# Mutational analysis of a nanobody against a CRM domain-containing protein

The target is a CRM domain-containing protein from Methanomicrobiaceae, possibly a single domain of it. Its binding site combines the N-terminus and adjoining helix with neighboring strands and the C-terminal tail. The structures and effects described here are computational predictions, and no binding was measured.

Target sequence: MSRRELNKELNELKATVWIGKNGIGESTVEEIKRQIKDSGTIKIKWLRSTDVNPEDIADKTGSTLVQTRGRTMVLQKRKK

Starting nanobody: QVQLVESGGGLVQAGGSLRLSCAASGSIDRIVGMGWYRQAPGKERELVAAIIIGLGKLYYADSVKGRFTISRDNAKNTVYLQMNSLKPEDTAVYYCAAIDLLRNKDYWGQGTQVTVSS

Structure prediction before any mutation:
Amino acid sequence: MSRRELNKELNELKATVWIGKNGIGESTVEEIKRQIKDSGTIKIKWLRSTDVNPEDIADKTGSTLVQTRGRTMVLQKRKK
Amino acid sequence: QVQLVESGGGLVQAGGSLRLSCAASGSIDRIVGMGWYRQAPGKERELVAAIIIGLGKLYYADSVKGRFTISRDNAKNTVYLQMNSLKPEDTAVYYCAAIDLLRNKDYWGQGTQVTVSS
């Protein structure tokens, strides 16, 4: 499996969290944590008008950032 | 840095079985895919089997489907390749590979020889 093929697979993953104009709040952080615990890997999308720092979100949720593309990120459950 | 260590290769007669192991260590938190490649003398390296870790999705080359099984032990960060019904054409050096997509980095093991005699 090449990096190109792996990117394609992650690109096809559907977003299950959207970050709106109000940015990320505590309830959204807790929702991301819950989804990561349940699913292991999730995709987050945000609006064009929203200023989002993917590494900051990964840190706040205790997860690992594994892809960014446009206005999406993929977070993965930490292995430890 | 990520280190990959293969084991389990050897000499086996056609129809036999082998199980390869690939232990991953180091900064493995961002590894998204792991898999096995093989290279026979005079041929290009080819994908044998792979797993997308976070999705649990598996891939196999057509030439090994139904005979080889890739699996992963999350607790040990180890990927296995169970090779059944081995054929002489499976003879190659088998390499473990791991992909860090965000850092645009591929990691490779040293390789383990598999030789299938007729």
């Amino acid at each position: 499996m090449s990096r190109r093929e792996l990117n394609k697979e992650l690109n096809e993953l559907k977003a299950t969290v959207w970050i709106g104009k109000n940015g990320i709040g505590e309830s959204t952080v807790e929702e991301i944590k819950r989804q990561i615990k349940d699913s292991g890997t999730i995709k987050i999308k945000w609006l064009r008008s929203t200023d989002v720092n993917p590494e900051d979100i990964a840190d706040k949720t205790g997860s690992t950032l594994v892809q960014t593309r446009g206005r999406t990120m993929v977070l993965q459950k930490r292995k430890k | 840095q990520v280190q990959l260590v293969e084991s389990g290769g050897g000499l086996v007669q056609a129809g036999g079985s082998l199980r390869l192991s690939c232990a991953a260590s180091g900064s493995i938190d961002r590894i998204v895919g792991m898999g096995w490649y093989r290279q026979a003398p005079g041929k290009e390296r080819e994908l044998v089997a792979a797993i997308i870790i976070g999705l649990g999705k598996l891939y196999y080359a057509d030439s090994v489907k139904g005979r080889f099984t890739i699996s992963r032990d999350n607790a040990k960060n180890t990927v296995y390749l169970q090779m059944n019904s081995l054929k002489p054409e499976d003879t190659a050096v088998y390499y473990c590979a791991a992909i860090d997509l965000l850092r645009n980095k591929d990691y490779w093991g040293q390789g383990t020889q598999v030789t299938v005699s007729s």

Numbering is sequential along each chain and follows no antibody scheme. Initially, the nanobody's CDR1 lies against target T64–V66, Q76 and K79. CDR2 meets target M1, L6, E9, L13 and T41, while CDR3 spans target R3–N7 and L65–Q67. All mutations are in the nanobody. Each mutant is made from and compared with the template, the best design so far.

## 1. G54H and L101I

With G54H and L101I, predicted affinity improves over the starting design. In CDR2, H54 gives up glycine's backbone hydrogen bond to target T41 and packs against target G40 and Q76. In CDR3, I101 keeps leucine's contacts with target R3, L6 and N7 and also reaches target Q67.

Binder D29 gains contacts with target Q76 and R78, while binder R30 loses its salt bridge to target E55. The broader packing may explain the gain, though neither mutation can be credited alone. Both enter the template.

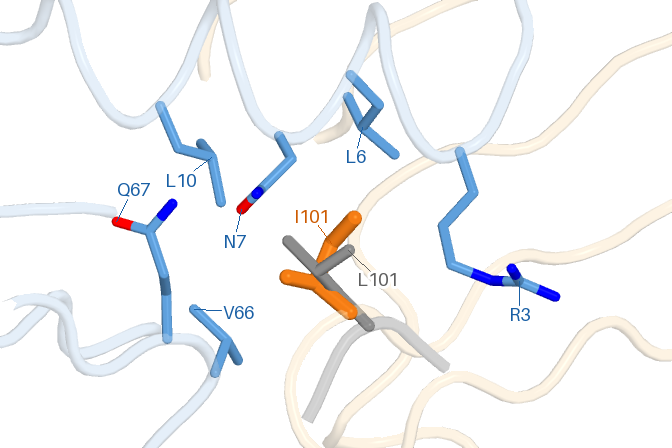
L101I beside target R3, L6, N7 and Q67, with the old side chain in gray, the new in orange and target residues in blue. Throughout, dashed lines are the polar contacts of just the one model drawn; the text counts only contacts that most of the models share.

## 2. I99Q and N104R

Together, I99Q and N104R in CDR3 are predicted to favor binding. Q99 packs against target R3 and L6 as isoleucine did, and its amide may suit a partly charged surface. R104 only grazes target R3, on which asparagine had packed.

Binder D106 now packs against that arginine, while binder V32 loses target L6 and binder I101 loses target Q67. These exchanges offer no clear explanation for the gain. Both mutations are carried forward.

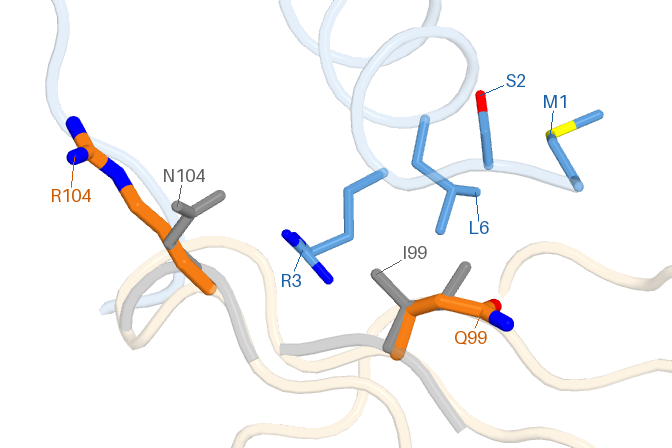
I99Q and N104R near target M1, R3 and L6.

## 3. I28V and R30L

In silico, the affinity of the I28V/R30L mutant declines sharply, and no reliable complex emerges. In the template, these CDR1 residues pack against target K79 and T64, respectively. Valine shortens one side chain, while leucine removes the other's charge and reach. Either change could unsettle the loop.

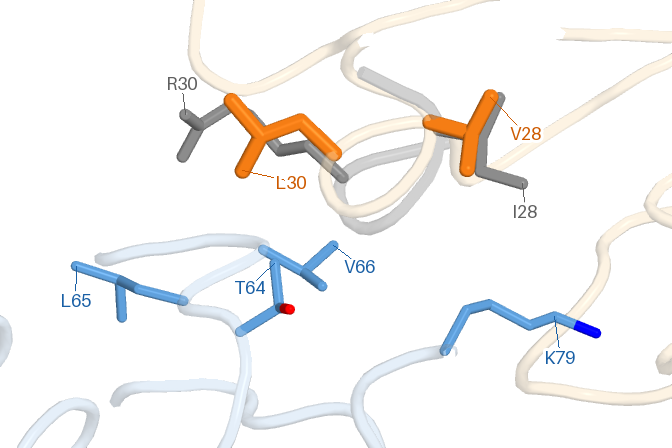
R30L and I28V with target T64, L65, V66 and K79.

## 4. D29L and R104N

The D29L/R104N mutant's predicted grip is much looser than the template's. In CDR1, L29 retains the backbone hydrogen bond to target Q76 and packing against target R78, but loses aspartate's contact with target T64 and hydrogen bond to the target K79 backbone. N104, like arginine, scarcely reaches target R3.

Binder I28 and Y59 lose packing on target K79 and M1, respectively, although binder R30 regains its salt bridge. Aspartate plausibly suits the basic tail better than leucine, but the reversion at 104 may also contribute.

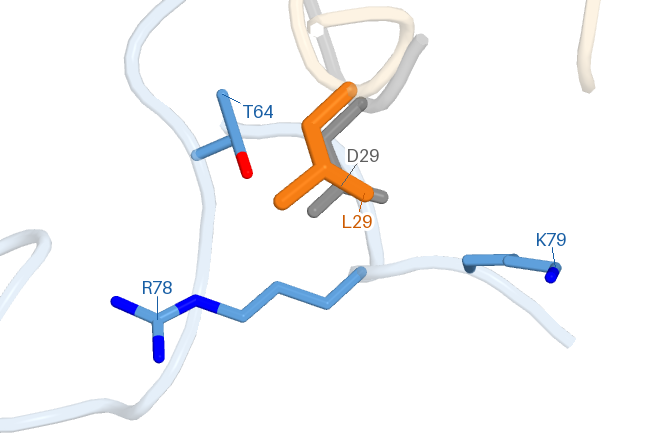
D29L beside target T64, R78 and K79.

## 5. D29M and I101N

Predicted binding by the D29M/I101N mutant trails the template's by a wide margin, and its placement is uncertain. Methionine again removes the carboxylate beside the target's tail. Asparagine puts a polar amide where I101 packed against target R3, L6 and N7, probably a poor match for the leucine.

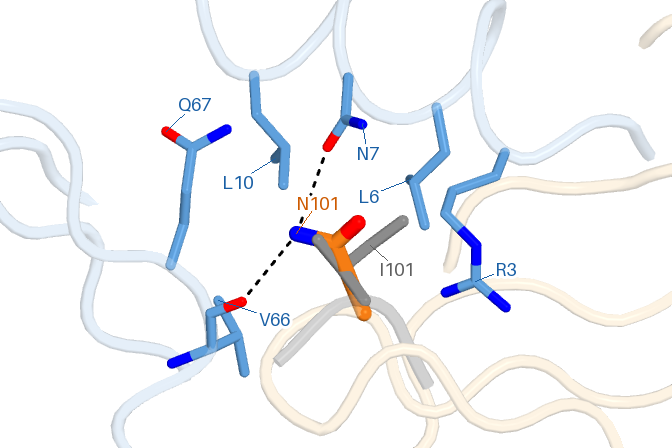
I101N among target R3, L6, N7 and L10.

## 6. I52R and H54G

I52R with H54G brings a probable large impairment, with no dependable binding mode. In CDR2, I52 had rested on target M1, L6 and E9, and H54 on target G40 and Q76. Arginine could in principle pair with the glutamate, but is long and charged for this largely nonpolar patch. Because the starting design accommodates G54, I52R is the likelier cause.

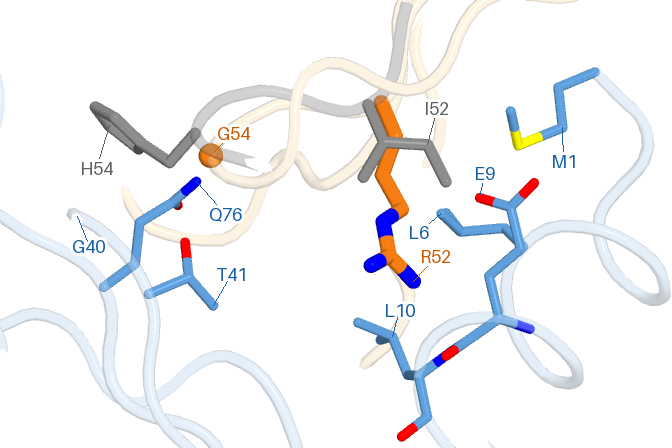
I52R and H54G with target M1, L6, E9, G40, T41 and Q76.

## 7. R30S and Q99L

For R30S with Q99L, predicted affinity falls far below the template's. Arginine packed against target T64, whereas the short serine only brushes target T64, V66 and Q76. L99 preserves packing on target R3 and L6, and binder V32 regains target L6. The lost packing at 30 is the more evident defect, although its effect is not isolated.

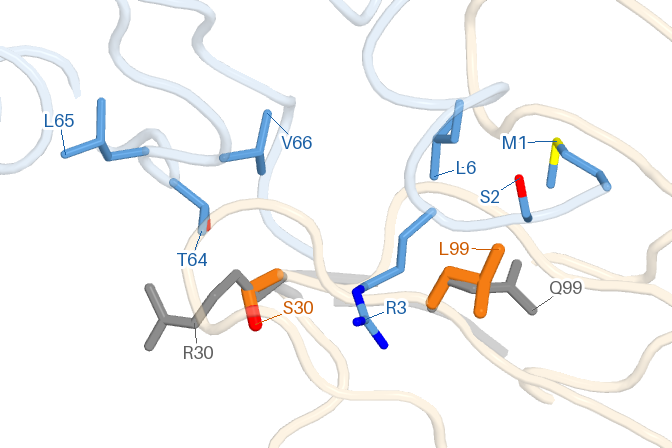
Q99L and R30S near target R3, L6, T64 and V66.

## 8. I31V and D106R

I31V and D106R are together predicted to strongly disfavor binding, leaving the complex poorly defined. Binder I31 in CDR1 hydrogen-bonded to target Q76 through its backbone, which valine could also do. D106R, however, replaces the salt-bridge partner of target R3 with a like charge, making repulsion a plausible cause.

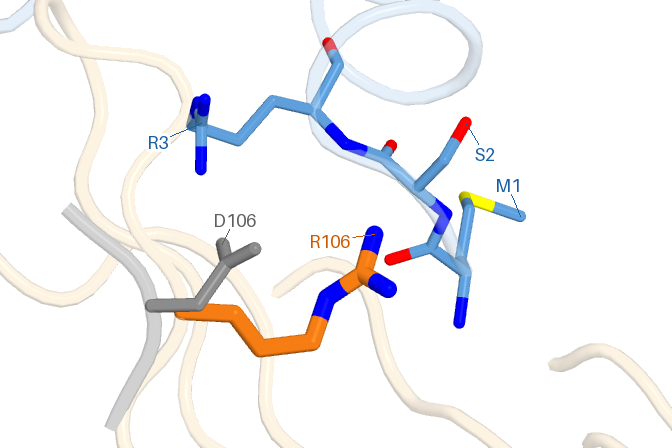
D106R, overlaid on the template's pose, near target M1, S2 and R3.

## 9. G33E and D100E

Computed affinity drops steeply with G33E and D100E, and the nanobody finds no convincing position. In the template, G33 in CDR1 and D100 in CDR3 lie at the fringes of target L6 and R3, respectively. Such marginal contacts explain little, but a glutamate replacing glycine may crowd the interface or distort the loop.

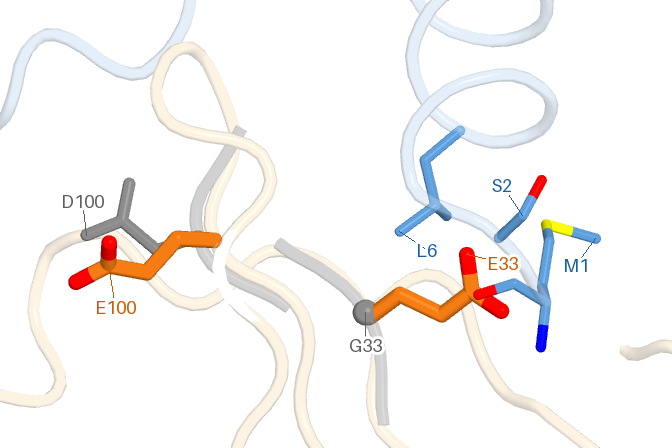
G33E and D100E, overlaid on the template's pose, near target M1, S2 and L6.

## 10. I52Y and D100N

The I52Y/D100N mutant is expected to hold the target far more loosely, and its orientation is unresolved. Tyrosine may be too bulky for isoleucine's place against target M1, L6 and E9, consistent with the result for the arginine mutant. D100N also removes a negative charge at the edge of target R3.

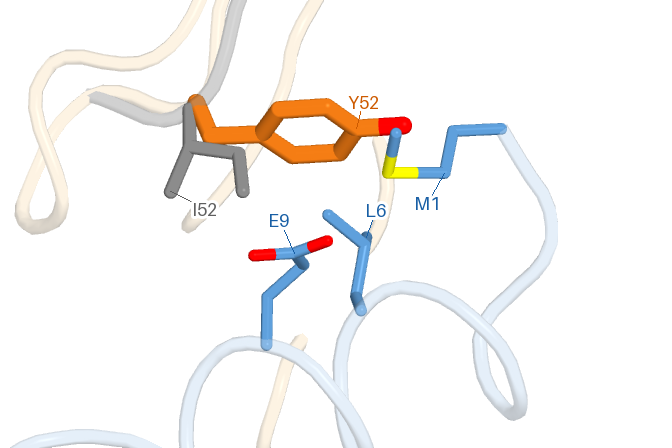
I52Y, overlaid on the template's pose, beside target M1, L6 and E9.

## 11. H54Y and L102I

Modeled binding by the H54Y/L102I mutant trails the template's. Y54 keeps target Q76 but exchanges target G40 for V66. In CDR3, I102 still packs along target L65–Q67, yet loses leucine's backbone-to-backbone hydrogen bond with target V66. Branching close to the main chain may disturb this pairing.

Binder I28 also loses target K79, and binder D29 loses target T64 and Q76. New contacts from binder A50 and Q99 to target M1, and the restored salt bridge from binder R30, apparently do not compensate.

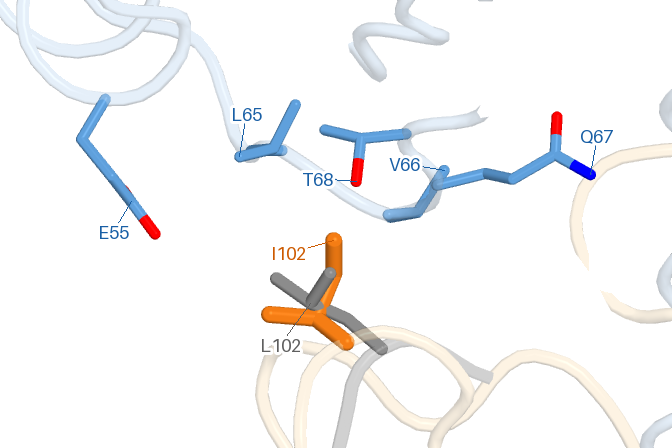
L102I alongside target L65, V66 and Q67.

## 12. I31S and R104Y

I31S with R104Y is a probable major setback, giving no trustworthy complex. I31 engaged target Q76 through its backbone, and R104 hardly met target R3, so direct contacts do not explain the decline. Serine might remove hydrophobic support for CDR1, or the tyrosine ring might be poorly accommodated.

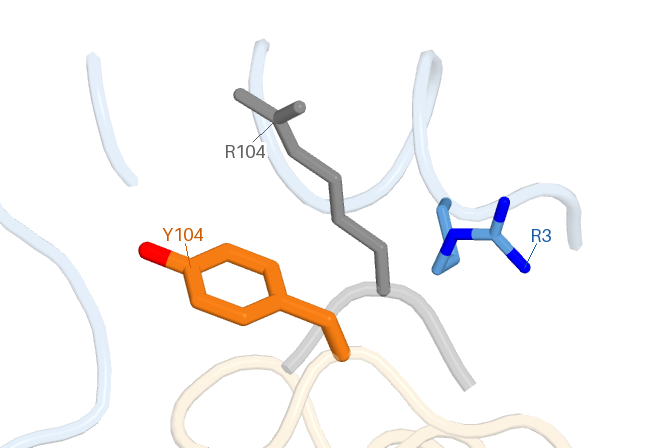
R104Y, overlaid on the template's pose, near target R3.

## 13. R104Y and D106E

For R104Y with D106E, predicted affinity declines greatly, and no credible arrangement is found. Glutamate keeps the charge of D106, but its extra length may spoil the salt bridge and packing with target R3. Tyrosine at the peripheral position 104 is shared with the preceding mutant and could equally be responsible.

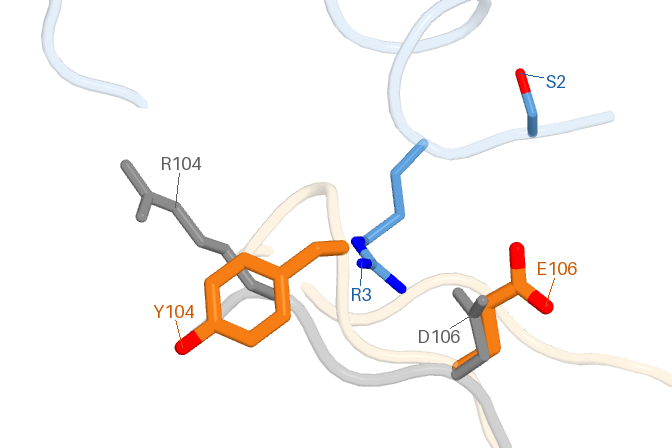
R104Y and D106E, overlaid on the template's pose, near target S2 and R3.

## 14. A50S and I101M

The A50S/I101M pair is predicted to strongly disfavor binding. In CDR2, alanine only skimmed target M1, whereas S50 hydrogen-bonds to its backbone. M101 retains contacts with target R3, L6 and N7 and extends to target L10. The decline is unexplained by these added contacts, though burying a hydroxyl or ordering a flexible methionine could carry a cost.

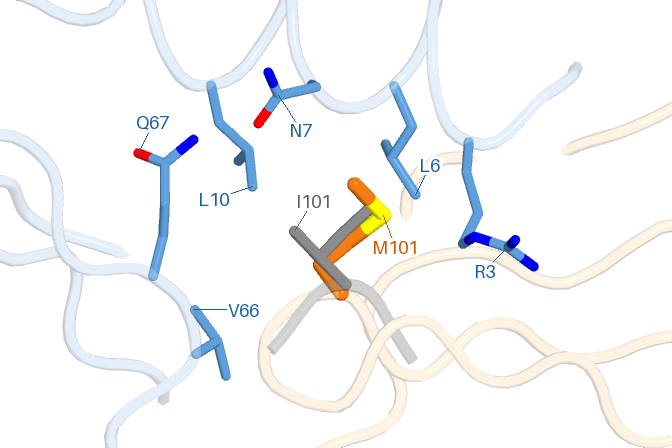
I101M among target R3, L6, N7 and L10.

## 15. L55F and D106K

In silico, affinity is greatly reduced by L55F and D106K, and the binding geometry is uncertain. Phenylalanine enlarges a CDR2 side chain that packed against target L13 and T41. Lysine, like arginine earlier, sets a positive charge opposite target R3 in place of the salt bridge. Both crowding and repulsion are plausible.

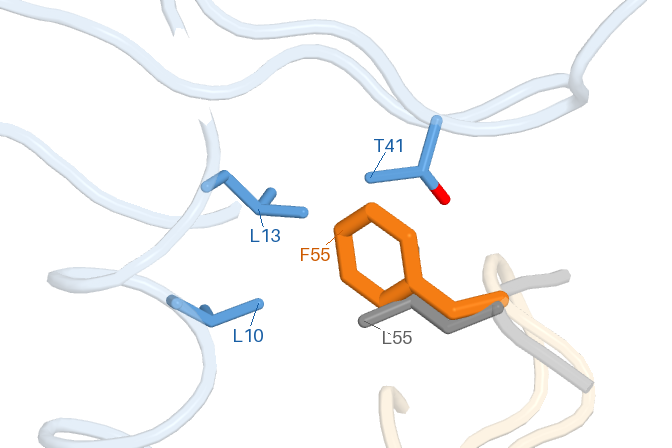
L55F, overlaid on the template's pose, beside target L10, L13 and T41.

## 16. I31L and H54G

The I31L/H54G mutant's predicted grip is tighter than the template's. L31 keeps the backbone hydrogen bond to target Q76. G54 gives up histidine's packing on target G40 and Q76 and recovers its backbone hydrogen bond to target T41.

In addition, binder R30 hydrogen-bonds to the target L65 backbone, binder A50 packs on target M1, and binder Q99 hydrogen-bonds to that methionine's backbone. The loops may be better seated overall, although the two mutations' contributions cannot be separated. Both are kept.

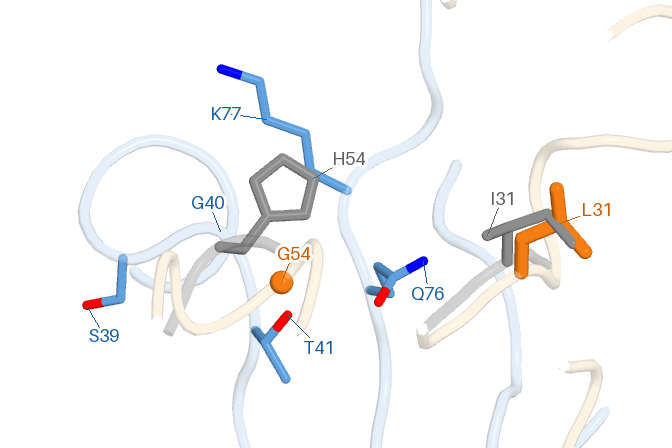
H54G and I31L near target G40, T41 and Q76.

## Final design

The best design is mutant 16, which differs from the start by I31L, I99Q, L101I and N104R. Its modeled interface is confident, and its predicted binding is far better than the starting nanobody's.

Final sequence: QVQLVESGGGLVQAGGSLRLSCAASGSIDRLVGMGWYRQAPGKERELVAAIIIGLGKLYYADSVKGRFTISRDNAKNTVYLQMNSLKPEDTAVYYCAAQDILRRKDYWGQGTQVTVSS

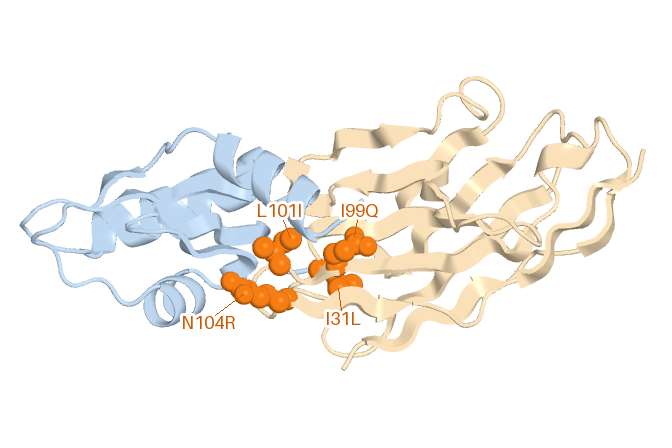
The final complex, with the target in pale blue, the nanobody in pale orange and side chains differing from the start as orange spheres.

## What the target asks of a binder

Because mutations were made in pairs, preferences at individual positions remain inferences. Around target M1 and the adjoining helix, the predictions favor compact aliphatic side chains at binder V32, A50, I52, L55 and I101, with framework L47 also covering the methionine. Polar partners border this patch: binder D106 pairs with target R3, binder K57 and Y59 engage target E9, and binder Y37 and Q99 hydrogen-bond to the target M1 backbone.

Along the strands and tail, the predictions favor preserving hydrogen bonds that involve the backbone. Binder L102 pairs with target V66, G54 with target T41, and L31 with target Q76. Binder I28 and the acidic D29 hold the target's basic tail, while the long R30 lies across target T64–V66. Its salt bridge to target E55 appears dispensable.

The predictions argue against positive charge at binder 106, large side chains at 33 or 52, nonpolar replacements at 29, and shortening at 30. At 101 they favor a branched aliphatic residue over asparagine or methionine, and additional contacts alone do not ensure better predicted binding.